The target, phage tail assembly chaperone protein (E, or 41 or 14): MLSRESILAADDLPREEVSIPEWNGTVFVQTMTGTERDRLEAAYNKEPGKDFRARMAVATVCDETGKRLFSEKDILPLGTKSAAALDRILEVAMRLSAFTKKDVDALEGNSNASPSEDSASSSH

The starting binder, a nanobody (VHH): QLQLVESGGGLVQAGGSMRLSCAASGTIIIYEMGWHRQAPGKQRELVAKILVRSTDYDDSVKGRFTISRDNTKNTVYLQMNSLKVEDTAVYYCAAIVFFNPKKIYWGQGTQVTVSS

This is the structural model for those sequences.
Amino acid sequence: MLSRESILAADDLPREEVSIPEWNGTVFVQTMTGTERDRLEAAYNKEPGKDFRARMAVATVCDETGKRLFSEKDILPLGTKSAAALDRILEVAMRLSAFTKKDVDALEGNSNASPSEDSASSSH
Amino acid sequence: QLQLVESGGGLVQAGGSMRLSCAASGTIIIYEMGWHRQAPGKQRELVAKILVRSTDYDDSVKGRFTISRDNTKNTVYLQMNSLKVEDTAVYYCAAIVFFNPKKIYWGQGTQVTVSS
Repeated sequence: MLSRESILAADDLPREEVSIPEWNGTVFVQTMTGTERDRLEAAYNKEPGKDFRARMAVATVCDETGKRLFSEKDILPLGTKSAAALDRILEVAMRLSAFTKKDVDALEGNSNASPSEDSASSSH
Repeated sequence: QLQLVESGGGLVQAGGSMRLSCAASGTIIIYEMGWHRQAPGKQRELVAKILVRSTDYDDSVKGRFTISRDNTKNTVYLQMNSLKVEDTAVYYCAAIVFFNPKKIYWGQGTQVTVSS
């Protein structure tokens, strides 16, 4: 049985080093905490797509120890930076936040993506 | 409620080229966009997908097909070159939402017919 202490101490946020040539260096991109994910989803639901590159960077970009480099006040300044650089971060962030390889393989192998199944597009 | 509308399909001679377009009703930046196809009597299969800048292709179309996206026009393209009769199918645009829960939005499809 897991304990309160073991859960709170667990290192459960994988991260990936990302080369950013436009900035002549690297950053780490980490999966989001529950709080960061909720904040990102709320902002997107309110204004779809607005500042999305910058918001994803705030939610995910960290140093090698997993400490975030940016906070909400950095959304506008980040929005002034290279779109190509932010896209490198966005691609990794979206991949890490998506399903595991096992989840993707299961979806493609199980016909659950069939347009005649319970896909969200058929309900709109 | 993202809506996807494909266009650009039709009849083309083998060896020819065709460009499909997929117009989205809203912002597409958060989606992995893809093209799937379904030939008569076969299951729908992935042709190409694009996540931000990264592309991936089914082996049967590598080097002949190119997926691209224009986020400012909320549009995804499939450039199809060196078409073969076996490329004949209904082509569907797909958008995958990465937020929880995962959702897949599909277009209604556009027919591509390659004649010998």

The site was mostly helical. The nanobody's CDR1 lay against target Y44, F52, R53 and L90, and CDR2 against the target helix carrying D87, E91, M94 and R95. CDR3 reached from target R37, L40 and E41 across to A98 and F99.

All structures and binding effects here were computed rather than measured, and may be mistaken. Numbering is sequential along each chain, not by an antibody scheme. Each round made one replacement in the parent sequence, meaning the best binder up to that point.

Round 1 made N100Y in CDR3, where the asparagine grazed target R37 and E41. Grafting it onto the parent sequence left the predicted grip unchanged. Tyrosine only grazed the same pair, so its ring apparently found little extra surface to cover.

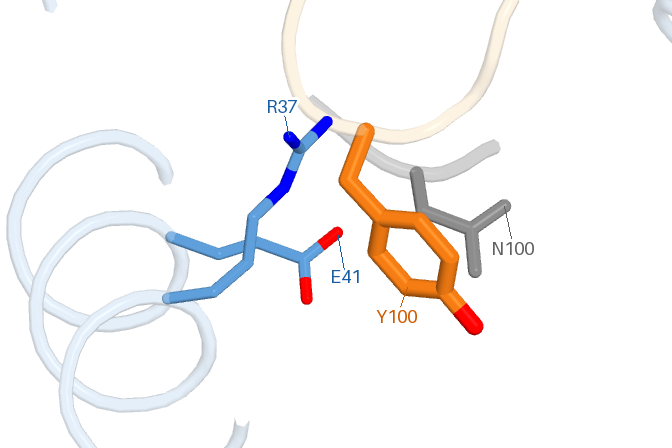
N100Y, with the old side chain in gray, the new one in orange and target R37 and E41 in blue. Dashes in these pictures mark polar contacts in a single prediction; a bond that most other predictions lack is treated as absent in the text.

Round 2, I30N, replaced a CDR1 isoleucine resting on target Y44 and F52. Predicted binding stayed put. Asparagine met both rings and hydrogen-bonded to Y44, a gain perhaps offset by the cost of shielding a polar group from water.

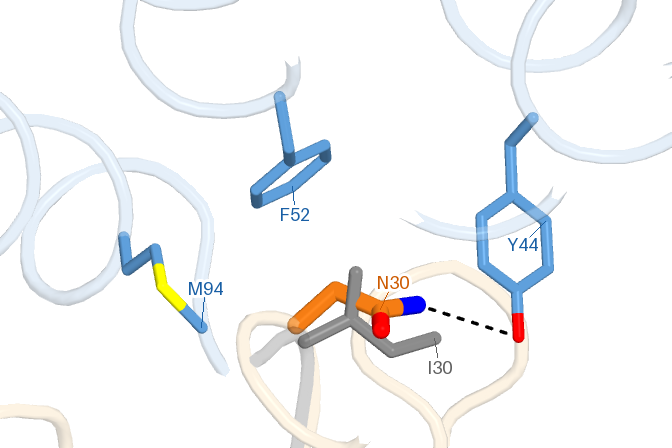
I30N beside target Y44, F52 and M94.

Round 3 tried I30K against the same rings. Modelled binding resembled that of the parent sequence. Lysine also lay on both, probably through its hydrocarbon stem, suggesting that isoleucine offered nothing special here.

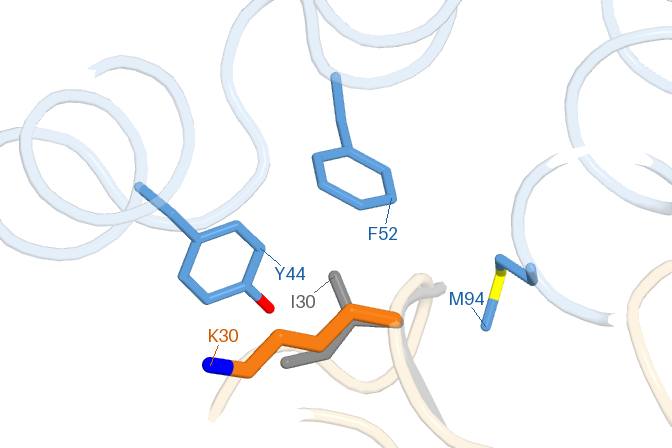
I30K beside target Y44, F52 and M94.

In round 4, I29F changed the neighbouring isoleucine, which touched target F52, R53 and L90. The variant was a comparable predicted hit. Phenylalanine kept those partners, and binder R53 formed a salt bridge to target E91 in a shifted pose, with no evident benefit.

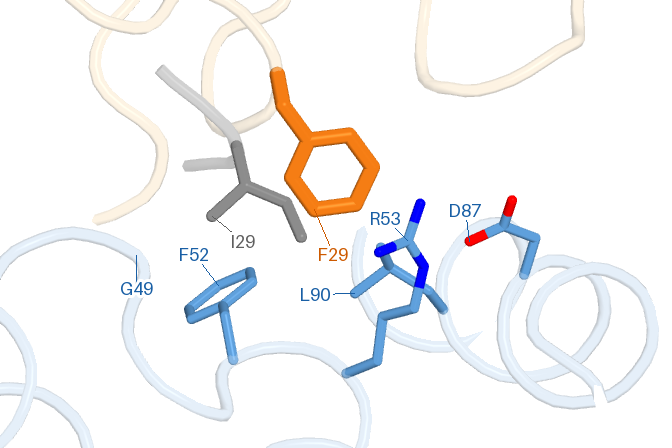
I29F among target G49, F52, R53, D87 and L90.

Round 5 made T27Y in CDR1, where threonine skimmed target Y44, P48 and G49. The variant was predicted to engage the target about as strongly as the parent sequence. Tyrosine settled on target G49, but binder I29 and F99 left target F52, possibly an even trade.

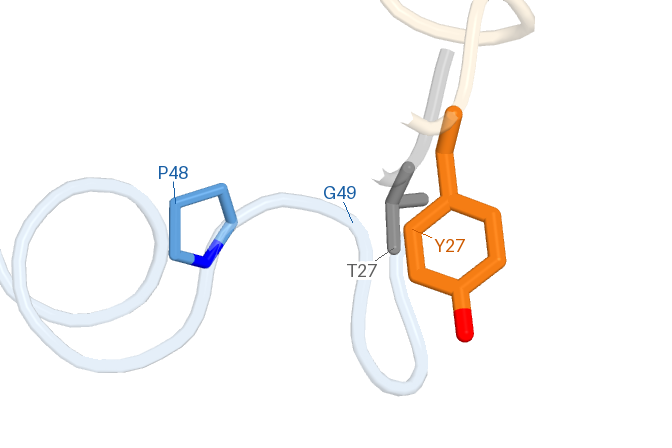
T27Y near target P48 and G49.

Round 6 put T27V at the same lightly engaged position. The computed grip neither tightened nor loosened. Valine met target P48 and binder F98 reached target F52, while binder I30 lost target Y44 and F52. Gains and losses again seemed to cancel.

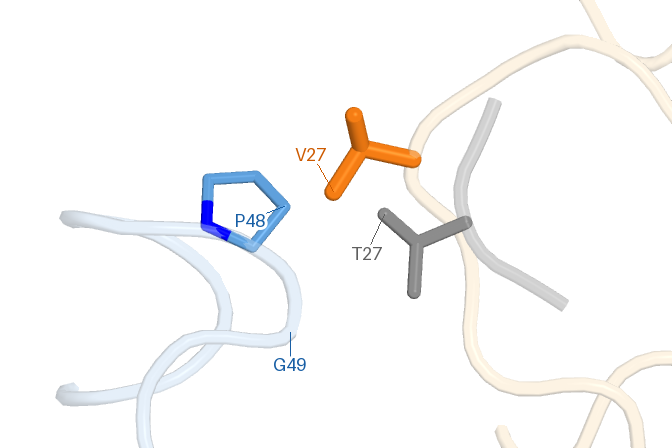
T27V near target P48 and G49.

Round 7, F99N, removed a CDR3 ring seated against target L40, E41, Y44 and F52. Adding this replacement left the modelled grip much as it was. The binder shifted and the asparagine touched target A98. The contacts did not explain why losing the ring cost so little.

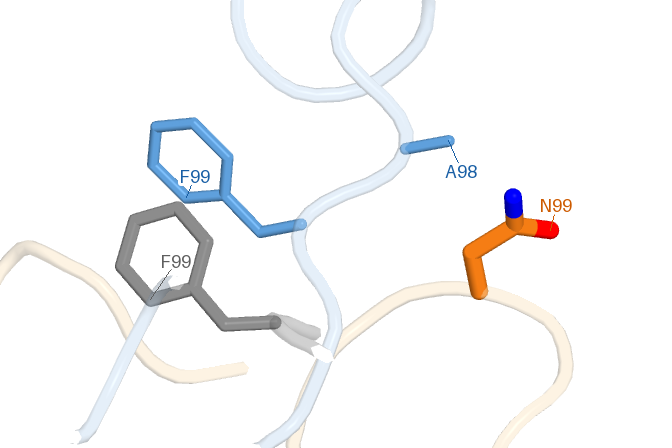
F99N near target A98 and F99, with the old binder laid onto the new pose.

Round 8 tested I104H at a CDR3 position with no lasting target contact. Predicted binding held level. Histidine found no steady partner either, which probably explained the indifference.

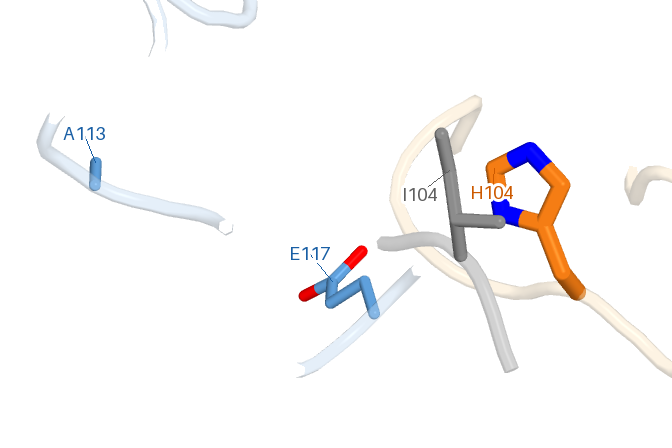
I104H with target A113 and E117.

Round 9 made L51H in CDR2, where leucine leaned on target M94 and R95. Computed binding trailed that of the parent sequence. No reliable pose emerged, but a polar ring plausibly made a poor partner for methionine and the hydrocarbon stem of arginine.

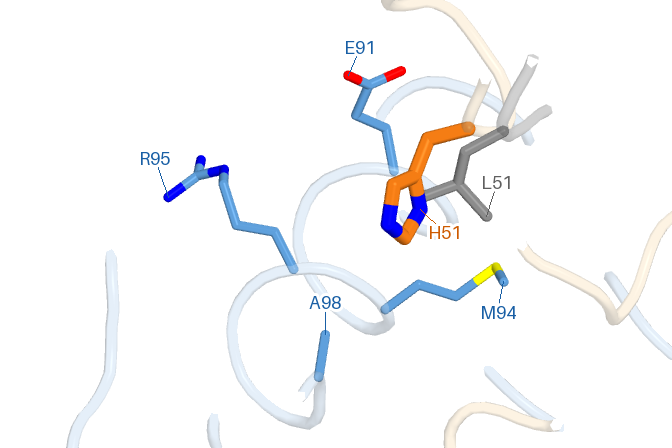
L51H with target E91, M94, R95 and A98.

Round 10, L51V, replaced the same leucine on target M94 and R95. This was predicted to be a hit comparable to the parent sequence. Valine kept only M94 as the pose moved, suggesting that a smaller aliphatic group sufficed.

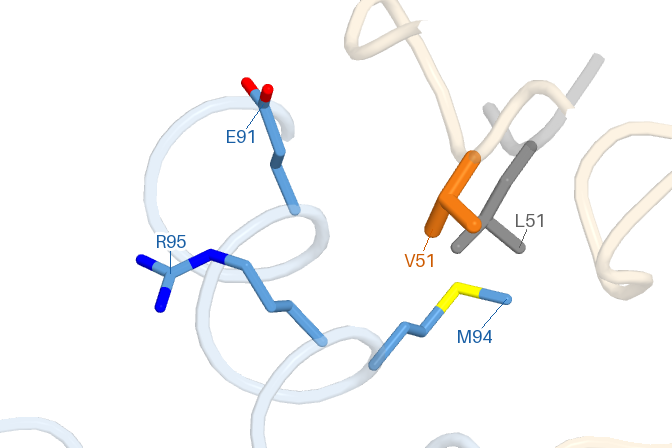
L51V with target E91, M94 and R95.

Round 11, Y105F, removed the hydroxyl from a CDR3 tyrosine that had no steady target partner. In the model, the variant engaged about as strongly as the parent sequence. Phenylalanine likewise made no lasting contact, and the hydroxyl appeared dispensable.

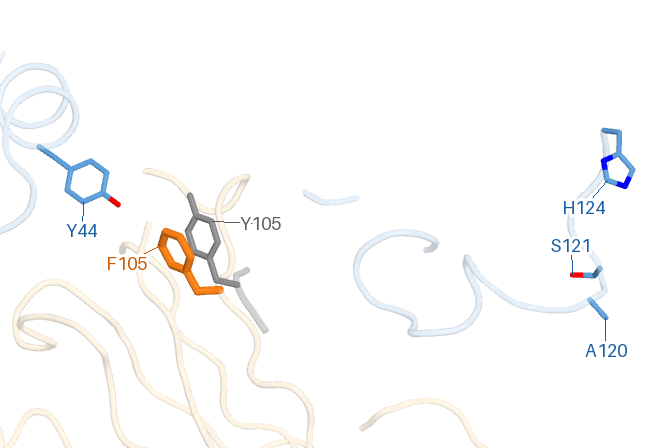
Y105F with target Y44, A120, S121 and H124.

Round 12 returned to the leucine on target M94 and R95 with L51I. The predicted grip was neither tighter nor looser. Like valine, isoleucine retained M94 while contacts elsewhere rearranged, so aliphatic character seemed to matter more than exact shape.

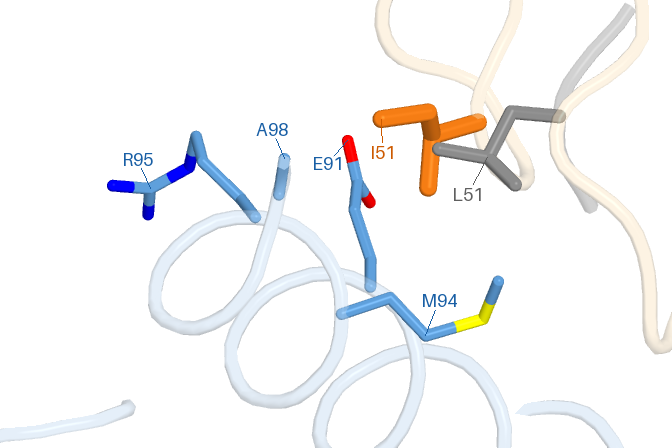
L51I with target E91, M94, R95 and A98.

Round 13 made Y105S at the CDR3 tyrosine that lacked steady contacts. Grafting it onto the parent sequence loosened the predicted grip. The variant could not be placed with confidence. Since phenylalanine had been tolerated, the ring may have supported the binder's own loop.

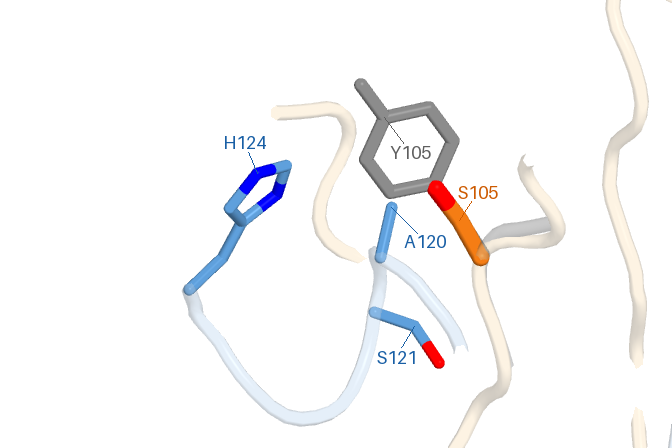
Y105S laid onto the earlier design's pose, with target A120, S121 and H124.

Round 14 tried I104T, at the isoleucine with no stable target partner. Computed binding stayed where it was. Threonine had none either, consistent with a position that tolerated polar side chains in this parent sequence.

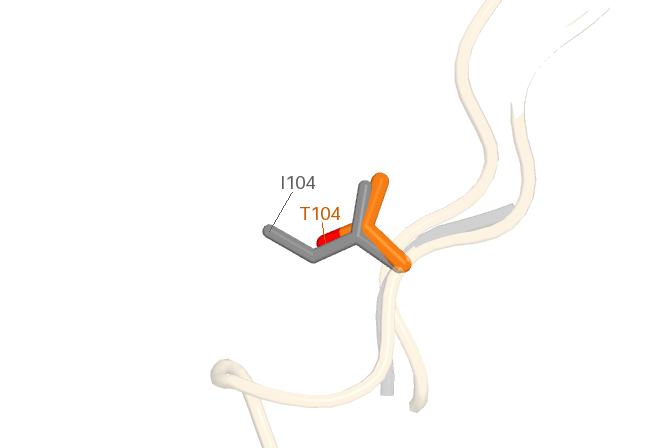
I104T, with the old binder laid onto the new pose and no target residue close enough to draw.

Round 15, V97W, replaced a CDR3 valine that made no consistent target contact. Predicted binding surpassed that of the parent sequence, and V97W was carried forward. Tryptophan lay against target Y44, although binder I29 lost target F52 as the pose moved. The large indole probably spanned a gap that valine could not, adding contact between aromatic rings.

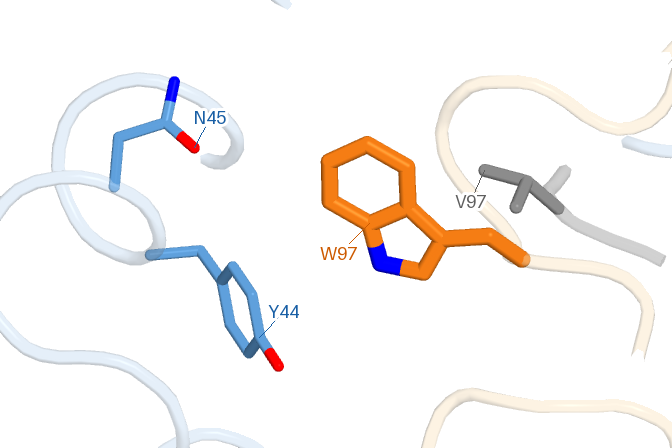
V97W beside target Y44 and N45.

Round 16 added Y31F in CDR1, where tyrosine brushed target M94. The result was a predicted hit on a par with the new parent sequence. Phenylalanine only brushed target Y44 and M94, so the hydroxyl had probably contributed little.

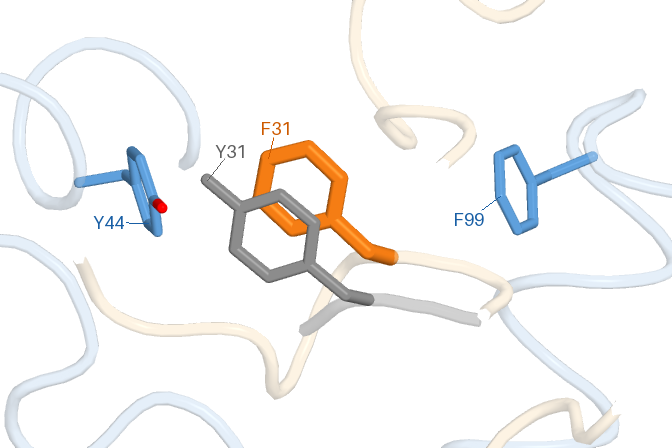
Y31F with target Y44 and F99.

Round 17, E32L, changed a CDR1 glutamate with no lasting target contact. The variant was predicted to engage more strongly than the parent sequence, and E32L was kept alongside V97W. Leucine rested on target F99 and L107. In the shifted pose, binder H36, L46 and K49 met target L107, E108 and V104, respectively. Exchanging a charge for a nonpolar group likely let this face close onto a hydrophobic patch.

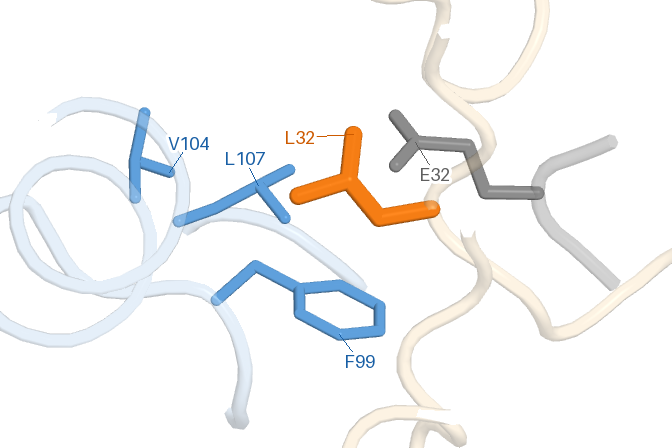
E32L with target F99, V104 and L107.

Round 18, I30G, removed the CDR1 side chain lying on target Y44 and F52. The modelled grip tightened greatly, and the replacement was kept. Glycine only grazed target F52 and M94, but binder I29 gained a backbone hydrogen bond to target Y44 and contact with G49, leaving target R53 and L90. Glycine's small size and backbone freedom may have let the loop settle closer. Asparagine and lysine had brought no such gain, though they were tried in an earlier parent sequence.

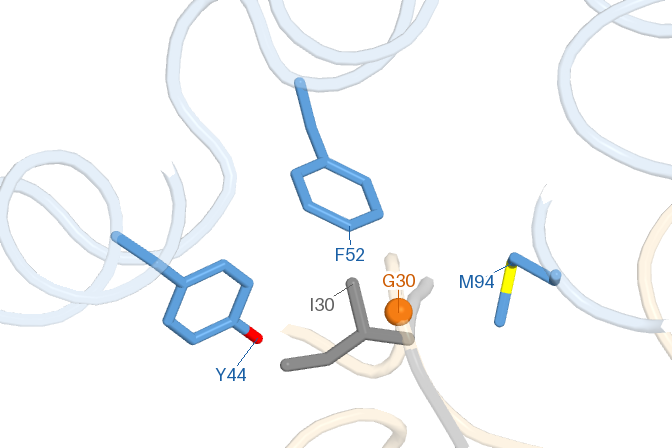
I30G beside target Y44, F52 and M94.

The best design combined I30G, E32L and V97W and was predicted to bind far better than the start, with a confidently modelled interface.

Its sequence: QLQLVESGGGLVQAGGSMRLSCAASGTIIGYLMGWHRQAPGKQRELVAKILVRSTDYDDSVKGRFTISRDNTKNTVYLQMNSLKVEDTAVYYCAAIWFFNPKKIYWGQGTQVTVSS

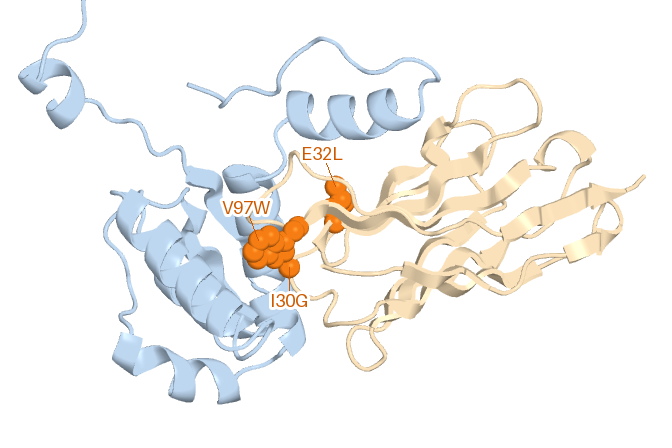
The whole final complex, with the target in pale blue, the binder in pale orange and the side chains that differ from the start as orange spheres.

For this target, the predictions favored a large aromatic at binder position 97 against target Y44, a nonpolar side chain at 32 against target F99, and glycine at 30, with the adjacent backbone hydrogen-bonded to target Y44. Binder position 51 did best with an aliphatic residue on target M94, whether leucine, valine or isoleucine.

In the final model, binder F98 also sat among target M32, M56 and M94, binder H36, I96 and I104 covered target L107, and binder residues 52 to 54 hydrogen-bonded to target E91, though none was varied in that design. Binder F99 lay against target R37, L40, E41, Y44 and F52, yet had earlier tolerated asparagine, so contact alone did not establish need. The predictions argued against histidine at binder position 51, serine in place of the ring at 105, and keeping glutamate at 32 beside the target's hydrophobic patch.